# Variants of an antibody Fv against ribonuclease VapC

The target was ribonuclease VapC from Actinomycetes.

Target sequence: MMTSPMLLDINVLVALSWDQHVHHGVAHERFAQLTEWSTCPVTEAGLVRVLMTESAVGRVVTGAEALGQLAALRTVTGWGFLHDDASLADSVIDLRVLMGRRQVTDLHLVNLAARNGRKLATFDAGLRESLVPADRAWVEVWSA

Starting Fv, numbered sequentially along each chain: VH: EVTLKESGPALVKPTQTLTLTCTFSGFSLSEGGAAVGWIRQPPGKALEWLANIYSSDNKRYNPSLKNRLTISKDTSKNQVVLTMTNMDPVDTATYYCARLLRRKLDVWGQGTMVTVSS VL: DIQMTQSPSSLSASVGDRVTITCLASEDVIYYLAWYQQKPGKAPKLLIYAISKLQSGVPSRFSGSGSGTDYTLTISSLQPEDFATYYCQQSSYTPYTFGGGTKVEIK

In silico complex, binder last:
């Protein structure tokens, strides 16, 4: 059985990177089933920002330390980079579901994943549920 | 049943380019989720990873050999090709291709011995 | 690059012995460490993946353990067909790296 290549949402990258994250174990169990996986500019910048947020990770993380973690992540096997080449103005997913500004990044990531023939892996079941049924196949929700 | 088989020349002269083909069956690189890797083993020595190619056409090379290696695939033929330039007697080894699935090299070809000598 | 150091480089043991082979990684390899068996003239065969998970078709006398940088392959009761060289390998980070091998000789 082969698992589709995946773009990893920011919350998945954080769960993989922070050993006290509530989803750390589940994230690694699901990640072990992937042969290929990806980051993109938005998810990489998001990871760095969350790692440097003391309230999110429970300690002070310097910029150099967060960038070091990102660099190490890019050496993990099966990693690939998705260039930011998918515009919401030219979407393969139905954007009529866009109701609020807080959805914009999530829909961008789903569109980018879909344009590249990949699923978006996320812990956010609400994201998947907000899509029209036909587009839900582009999102895999990771849960225990 | 998953199988892989290496093919290519048994003898190569120094400075020549080696081209090896891995022909596989029982899985496809067009469906996603799998990759093929190349590993070599000099006689009596340890294994050395060379390169991977993924179904997405993503490619990774051992940095120590990066400038000498090119990997490609033909998904319609279930083939992966490794090219290694500027061969030297130290490159004499058995060359294996193997399936990479779920972060493990789970099925290997039988290997092909390549000797580099004048 | 992550260096994998195996010990011992070789050993001799009798049928029925418990054999332990160790692998020391230069950095934490987390979850993705594998063990291979290679018999003379043959391709490597995957035994253990993800530190301790047994590949399908591999006898239960083989087991793997460890964490961080220290990993162990154990053969609980050595059999005549276990004469081989054993390699550890990390697949967490590119480039993949293998240990130097441990040759097991049956007395």

All structures and binding outcomes were predicted from models of the complex rather than measured.

## 1. Heavy-chain S55G

Heavy-chain Ser55, in CDR-H2, hydrogen-bonded to target Glu36. S55G was predicted to render the binder less potent, so the starting design remained the reference, the best variant so far. The complex could not be modeled reliably, leaving a lost hydrogen bond or a more flexible loop as possible causes.

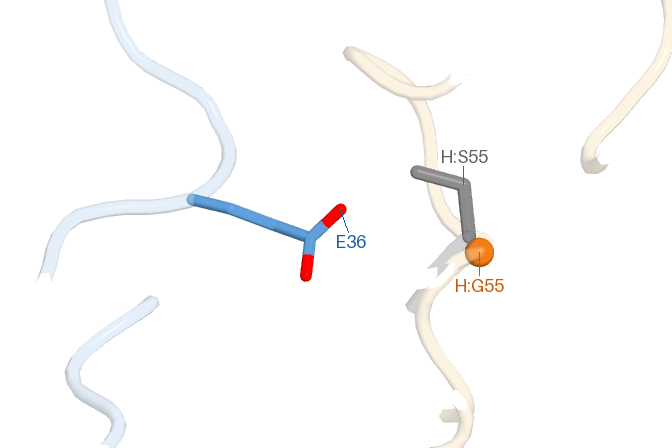
Heavy-chain S55G beside target Glu36, with the old side chain in gray, the new residue in orange and the target in blue. Dashes in these pictures mark polar contacts in a single prediction; some don't hold up in repeat predictions, and the text doesn't count them.

## 2. Heavy-chain L100M

Heavy-chain Leu100, in CDR-H3, rested against target Thr35. Edited by L100M, the binder was expected to bind less strongly, and leucine was retained. No dependable binding geometry emerged to explain the decline.

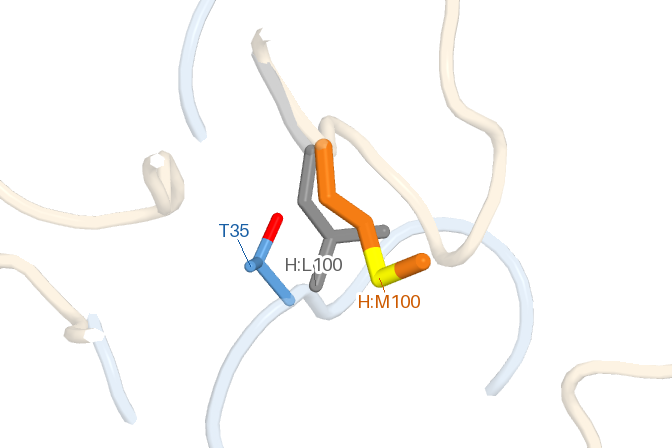
Heavy-chain L100M, overlaid on the earlier design's pose, beside target Thr35.

## 3. Light-chain S92L

Light-chain Ser92, in CDR-L3, shared a backbone-to-backbone hydrogen bond with target Thr77. When S92L was introduced, predicted binding improved, and the variant became the reference.

Leucine kept that bond and added contact with target Val76, probably burying nonpolar surface that serine could not cover. Elsewhere, heavy-chain Arg103 gained a hydrogen bond to the backbone of target Phe31, while heavy-chain Arg102 lost one to target Gln33.

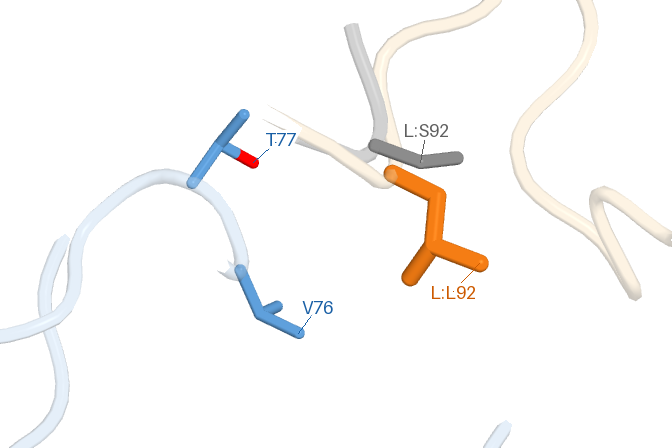
Light-chain S92L with target Val76 and Thr77.

## 4. Light-chain Y31I + Y93R

Light-chain Tyr31, in CDR-L1, lay against target His28, and light-chain Tyr93, in CDR-L3, against target Val76. With Y31I + Y93R, the modeled association seemed to improve, and both swaps were carried forward.

Ile31 touched target His28 and Glu29, while Arg93 hydrogen-bonded to target Thr75 and the backbone of target Ala72. Light-chain Lys53 gained a salt bridge to target Glu29, and heavy-chain Leu101 lost contact with target Met2. Arginine's hydrogen-bond donors may have suited the oxygens exposed at the end of a target helix, but neither swap was tested alone.

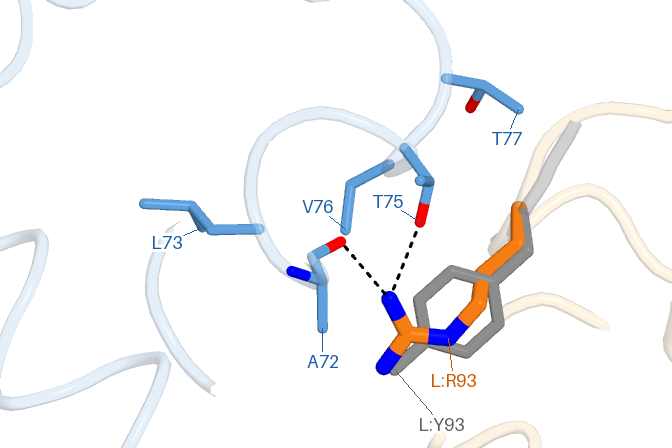
Light-chain Y93R with target Ala72, Leu73, Thr75, Val76 and Thr77.

## 5. Light-chain L92W

Light-chain Leu92 contacted target Val76 and held the backbone bond to target Thr77. After L92W, the binder showed a predicted gain in affinity and became the new reference.

Tryptophan preserved both interactions and also reached target His28 and Phe31. Its broad ring system, spanning a target helix and the neighboring loop, likely outweighed the accompanying loss of the light-chain Lys53 salt bridge. From serine to leucine to tryptophan, each larger side chain covered more of this patch.

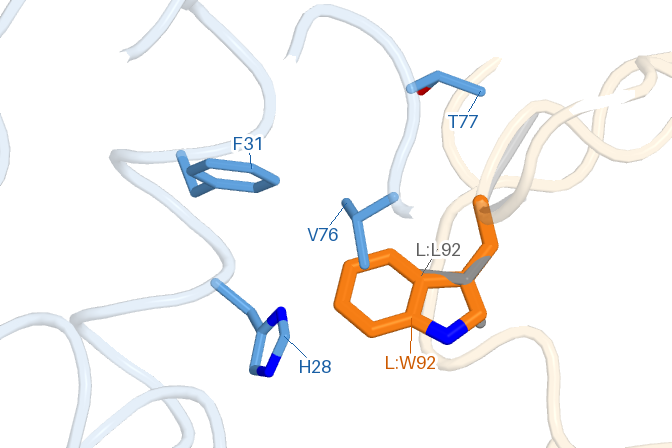
Light-chain L92W with target His28, Phe31, Val76 and Thr77.

## 6. Heavy-chain G32Y + R60K

Heavy-chain Gly32, in CDR-H1, grazed target Met2 and Thr3. Heavy-chain Arg60, in CDR-H2, lay against target Trp79 and hydrogen-bonded to its backbone. G32Y + R60K left predicted potency neither higher nor lower, and neither swap was kept.

Tyr32 met target Pro5, while Lys60 retained the hydrogen bond without the packing. The changes may have offset each other, or both may have mattered little.

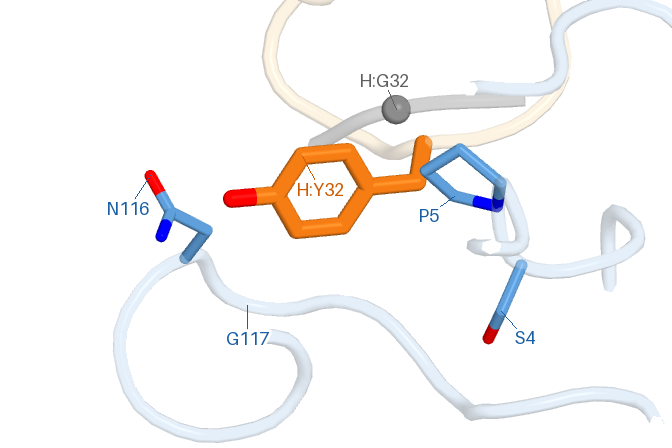
Heavy-chain G32Y with target Ser4, Pro5, Asn116 and Gly117.

## 7. Light-chain I30Q

Light-chain Ile30, in CDR-L1, touched target His28. Carrying I30Q, the binder was expected to bind about as strongly, so the reference stood. Glutamine maintained the contact and added a hydrogen bond to target His24, which perhaps only repaid the cost of removing water from the polar groups.

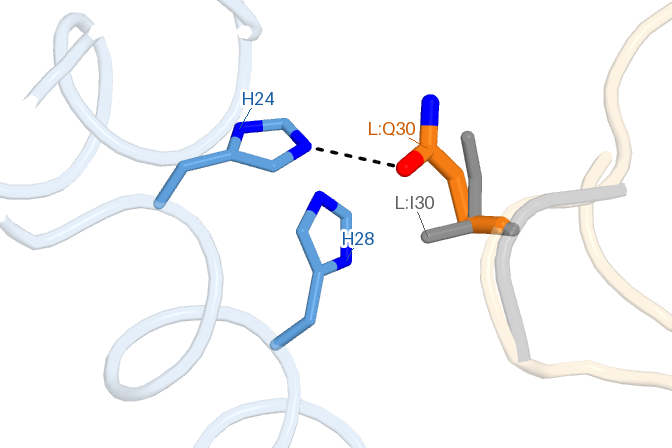
Light-chain I30Q with target His24 and His28.

## 8. Heavy-chain R102E

Heavy-chain Arg102, in CDR-H3, leaned on target Gln33 and hydrogen-bonded through its own backbone to target Thr35. When R102E was introduced, computed binding held steady, and the swap was not adopted.

Glutamate made the same contacts, although a backbone bond between heavy-chain Gly33 and target Thr3 disappeared. Tolerance of a charge reversal suggested that the backbone mattered more here than the charge.

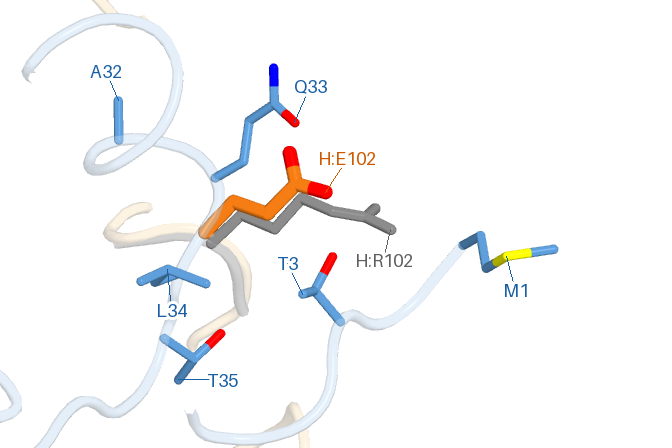
Heavy-chain R102E with target Met1, Thr3 and Ala32 through Thr35.

## 9. Heavy-chain Y54I + light-chain I30S

Heavy-chain Tyr54, in CDR-H2, covered target Thr35, Glu36 and Gly78 and hydrogen-bonded to the Gly78 backbone. Light-chain Ile30 contacted target His28. With Y54I + I30S, the modeled association deteriorated sharply, and the pair was discarded.

Ile54 reached only target Glu36, while Ser30 hydrogen-bonded to target His28. Heavy-chain Arg102 and Arg103 lost hydrogen bonds to target Thr35 and Thr77, respectively, though others formed nearby. Removing a ring that bridged two target loops was the likelier cause, but the effects of the two swaps were not separated.

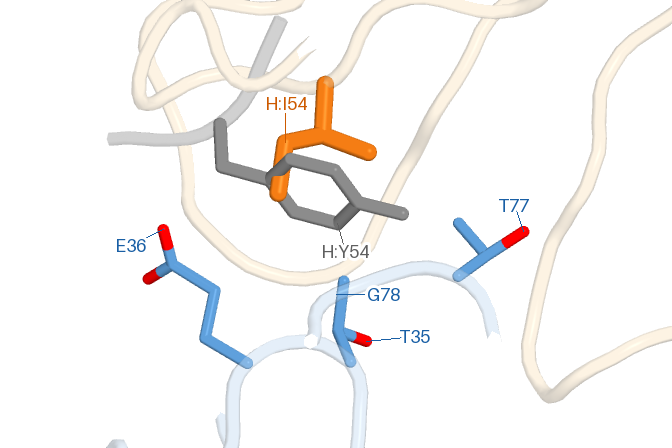
Heavy-chain Y54I with target Thr35, Glu36, Thr77 and Gly78.

## 10. Heavy-chain S55R + R102F

In the reference, heavy-chain Ser55 now only brushed target Glu36, while heavy-chain Arg102 engaged target Gln33 and Thr35. After S55R + R102F, the binder showed a predicted loss in affinity, and both swaps were dropped.

Arg55 lay against target Pro5, and Phe102 reproduced the old contacts, so the interface offered no clear explanation. The glycine result hinted that position 55 preferred serine, but a cost from phenylalanine could not be excluded.

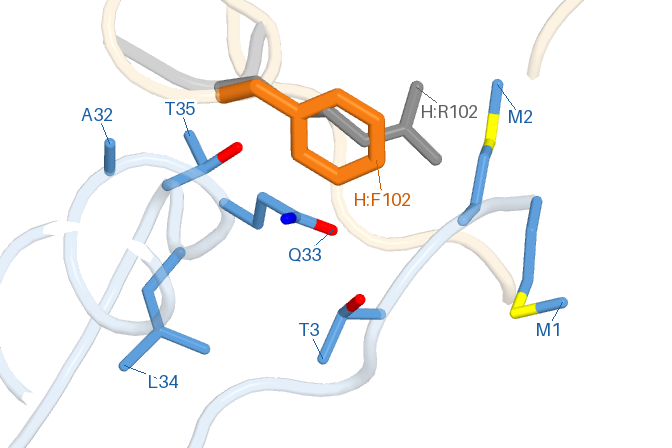
Heavy-chain R102F with target Met1 through Thr3 and Ala32 through Thr35.

## 11. Heavy-chain L100N

Heavy-chain Leu100 still rested against target Thr35. L100N was predicted to make the binder neither more nor less potent, and leucine stayed.

Asparagine scarcely reached Thr35, suggesting that this packing contributed little. Heavy-chain Arg102 gained a hydrogen bond to the backbone of target Met1, while heavy-chain Gly33 lost its bond to target Thr3.

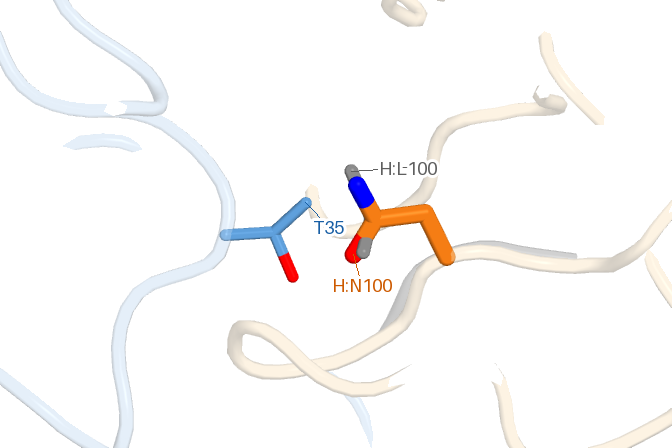
Heavy-chain L100N with target Thr35.

## 12. Light-chain Y32W

Light-chain Tyr32, in CDR-L1, nestled against target His28, Phe31 and Ala32 and hydrogen-bonded to both the side chain and backbone of His28. Edited by Y32W, the binder was expected to bind far less strongly, and tyrosine was retained.

Tryptophan kept the side-chain bond to His28 but lost the backbone bond and packing there. Light-chain Trp92 also lost contact with target Phe31, and heavy-chain Arg103 lost its bond to the backbone of target Leu34. The bulkier ring probably disturbed a closely fitted cluster.

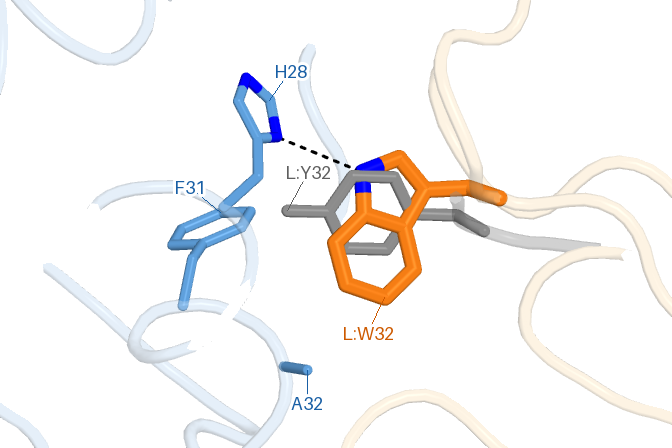
Light-chain Y32W with target His28, Phe31 and Ala32.

## 13. Heavy-chain Y54F

Heavy-chain Tyr54 spanned target Thr35, Glu36 and Gly78, with a hydrogen bond to the Gly78 backbone. When Y54F was introduced, predicted binding declined, and the reference was unchanged.

Phenylalanine preserved the packing but not the bond, pointing to a contribution from the hydroxyl itself. The larger decline in trial 9 was consistent with an additional role for the ring.

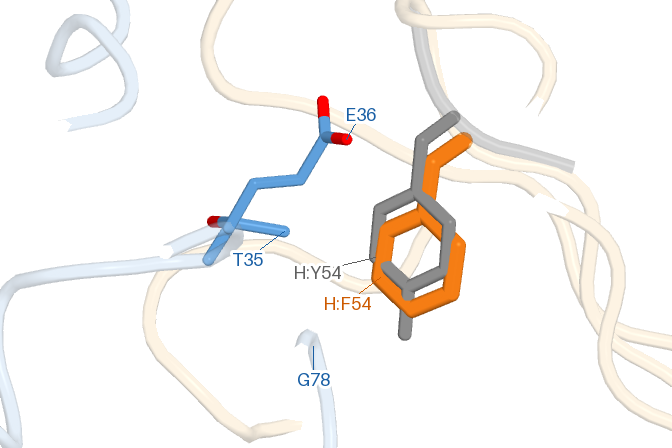
Heavy-chain Y54F with target Thr35, Glu36 and Gly78.

## 14. Light-chain Y96L

Light-chain Tyr96, in CDR-L3, sat against target Thr77. With Y96L, the modeled association seemed to improve, and the swap entered the reference.

Leucine touched the same residue. Heavy-chain Arg102 gained a bond to the backbone of target Met1, and heavy-chain Gly33 lost its bond to target Thr3, but the same exchange had brought no benefit in trial 11. The contacts thus left the gain unexplained, though a smaller nonpolar side chain may have fitted more easily.

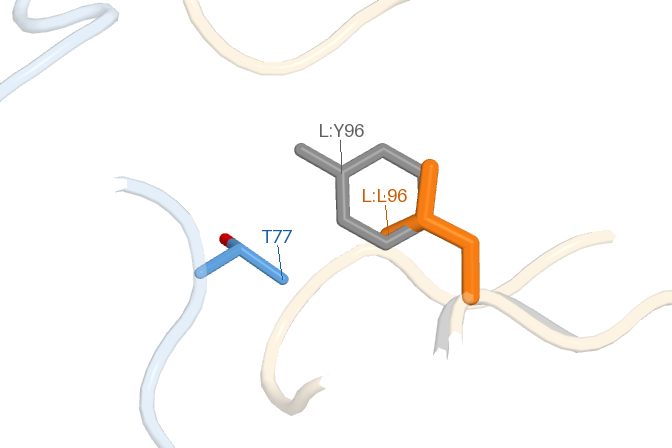
Light-chain Y96L with target Thr77.

## 15. Heavy-chain L100Y

Heavy-chain Leu100 now made only glancing contact with target Thr35. After L100Y, predicted affinity was on a par with the reference, and the swap was not kept.

Tyrosine pressed against target Thr35 and hydrogen-bonded to target Thr77, while the heavy-chain Ser56 backbone gained a bond to target Glu36. As with asparagine, changing the extent of contact here appeared to matter little, and the decline with methionine remained unexplained.

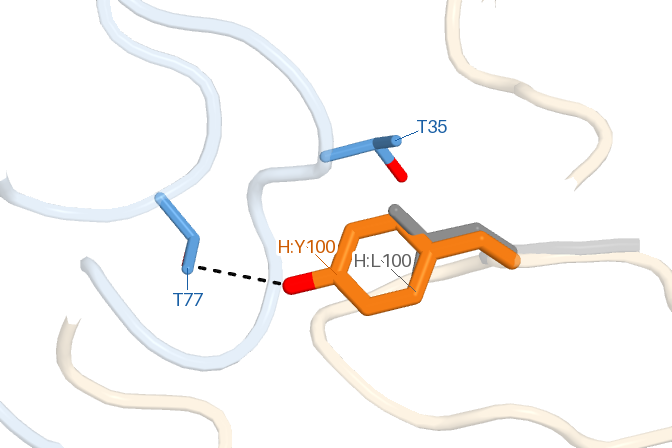
Heavy-chain L100Y with target Thr35 and Thr77.

## Final design and predicted preferences of the target

The best design came from trial 14 and was predicted to bind far more strongly than the start. It carried light-chain Y31I + S92W + Y93R + Y96L, with the heavy chain unchanged.

Final Fv: VH: EVTLKESGPALVKPTQTLTLTCTFSGFSLSEGGAAVGWIRQPPGKALEWLANIYSSDNKRYNPSLKNRLTISKDTSKNQVVLTMTNMDPVDTATYYCARLLRRKLDVWGQGTMVTVSS VL: DIQMTQSPSSLSASVGDRVTITCLASEDVIIYLAWYQQKPGKAPKLLIYAISKLQSGVPSRFSGSGSGTDYTLTISSLQPEDFATYYCQQSWRTPLTFGGGTKVEIK

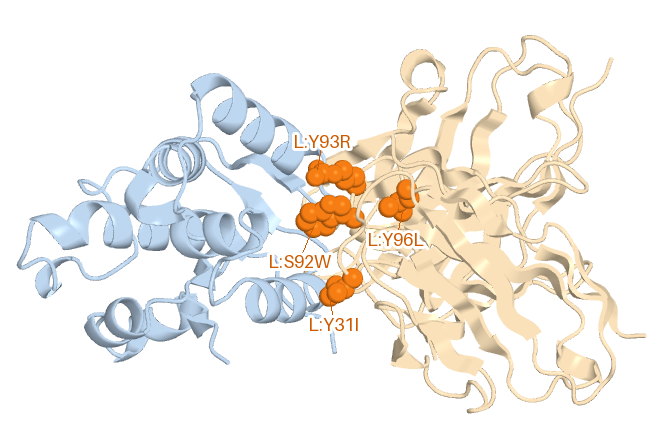
The final complex, with the target in pale blue, the binder in pale orange and side chains that differ from the start as orange spheres.

In the light chain, the predictions favored a large aromatic residue at position 92 to cover target His28, Phe31 and Val76, tyrosine at 32 against the His28 helix, and leucine over tyrosine at 96 beside target Thr77. Light-chain Ile31 and Arg93 were favored as a pair.

In the heavy chain, they favored tyrosine at 54, with its hydroxyl reaching the backbone of target Gly78, and serine at 55. Heavy-chain Arg103, which linked the target's Phe31 helix to its Thr77 loop, also appeared central but was never varied.

The predictions argued against enlarging light-chain Tyr32 to tryptophan, removing the hydroxyl of heavy-chain Tyr54, and placing glycine at heavy-chain 55 or methionine at heavy-chain 100. Extra hydrogen bonds from light-chain 30 or heavy-chain 100 brought no predicted benefit.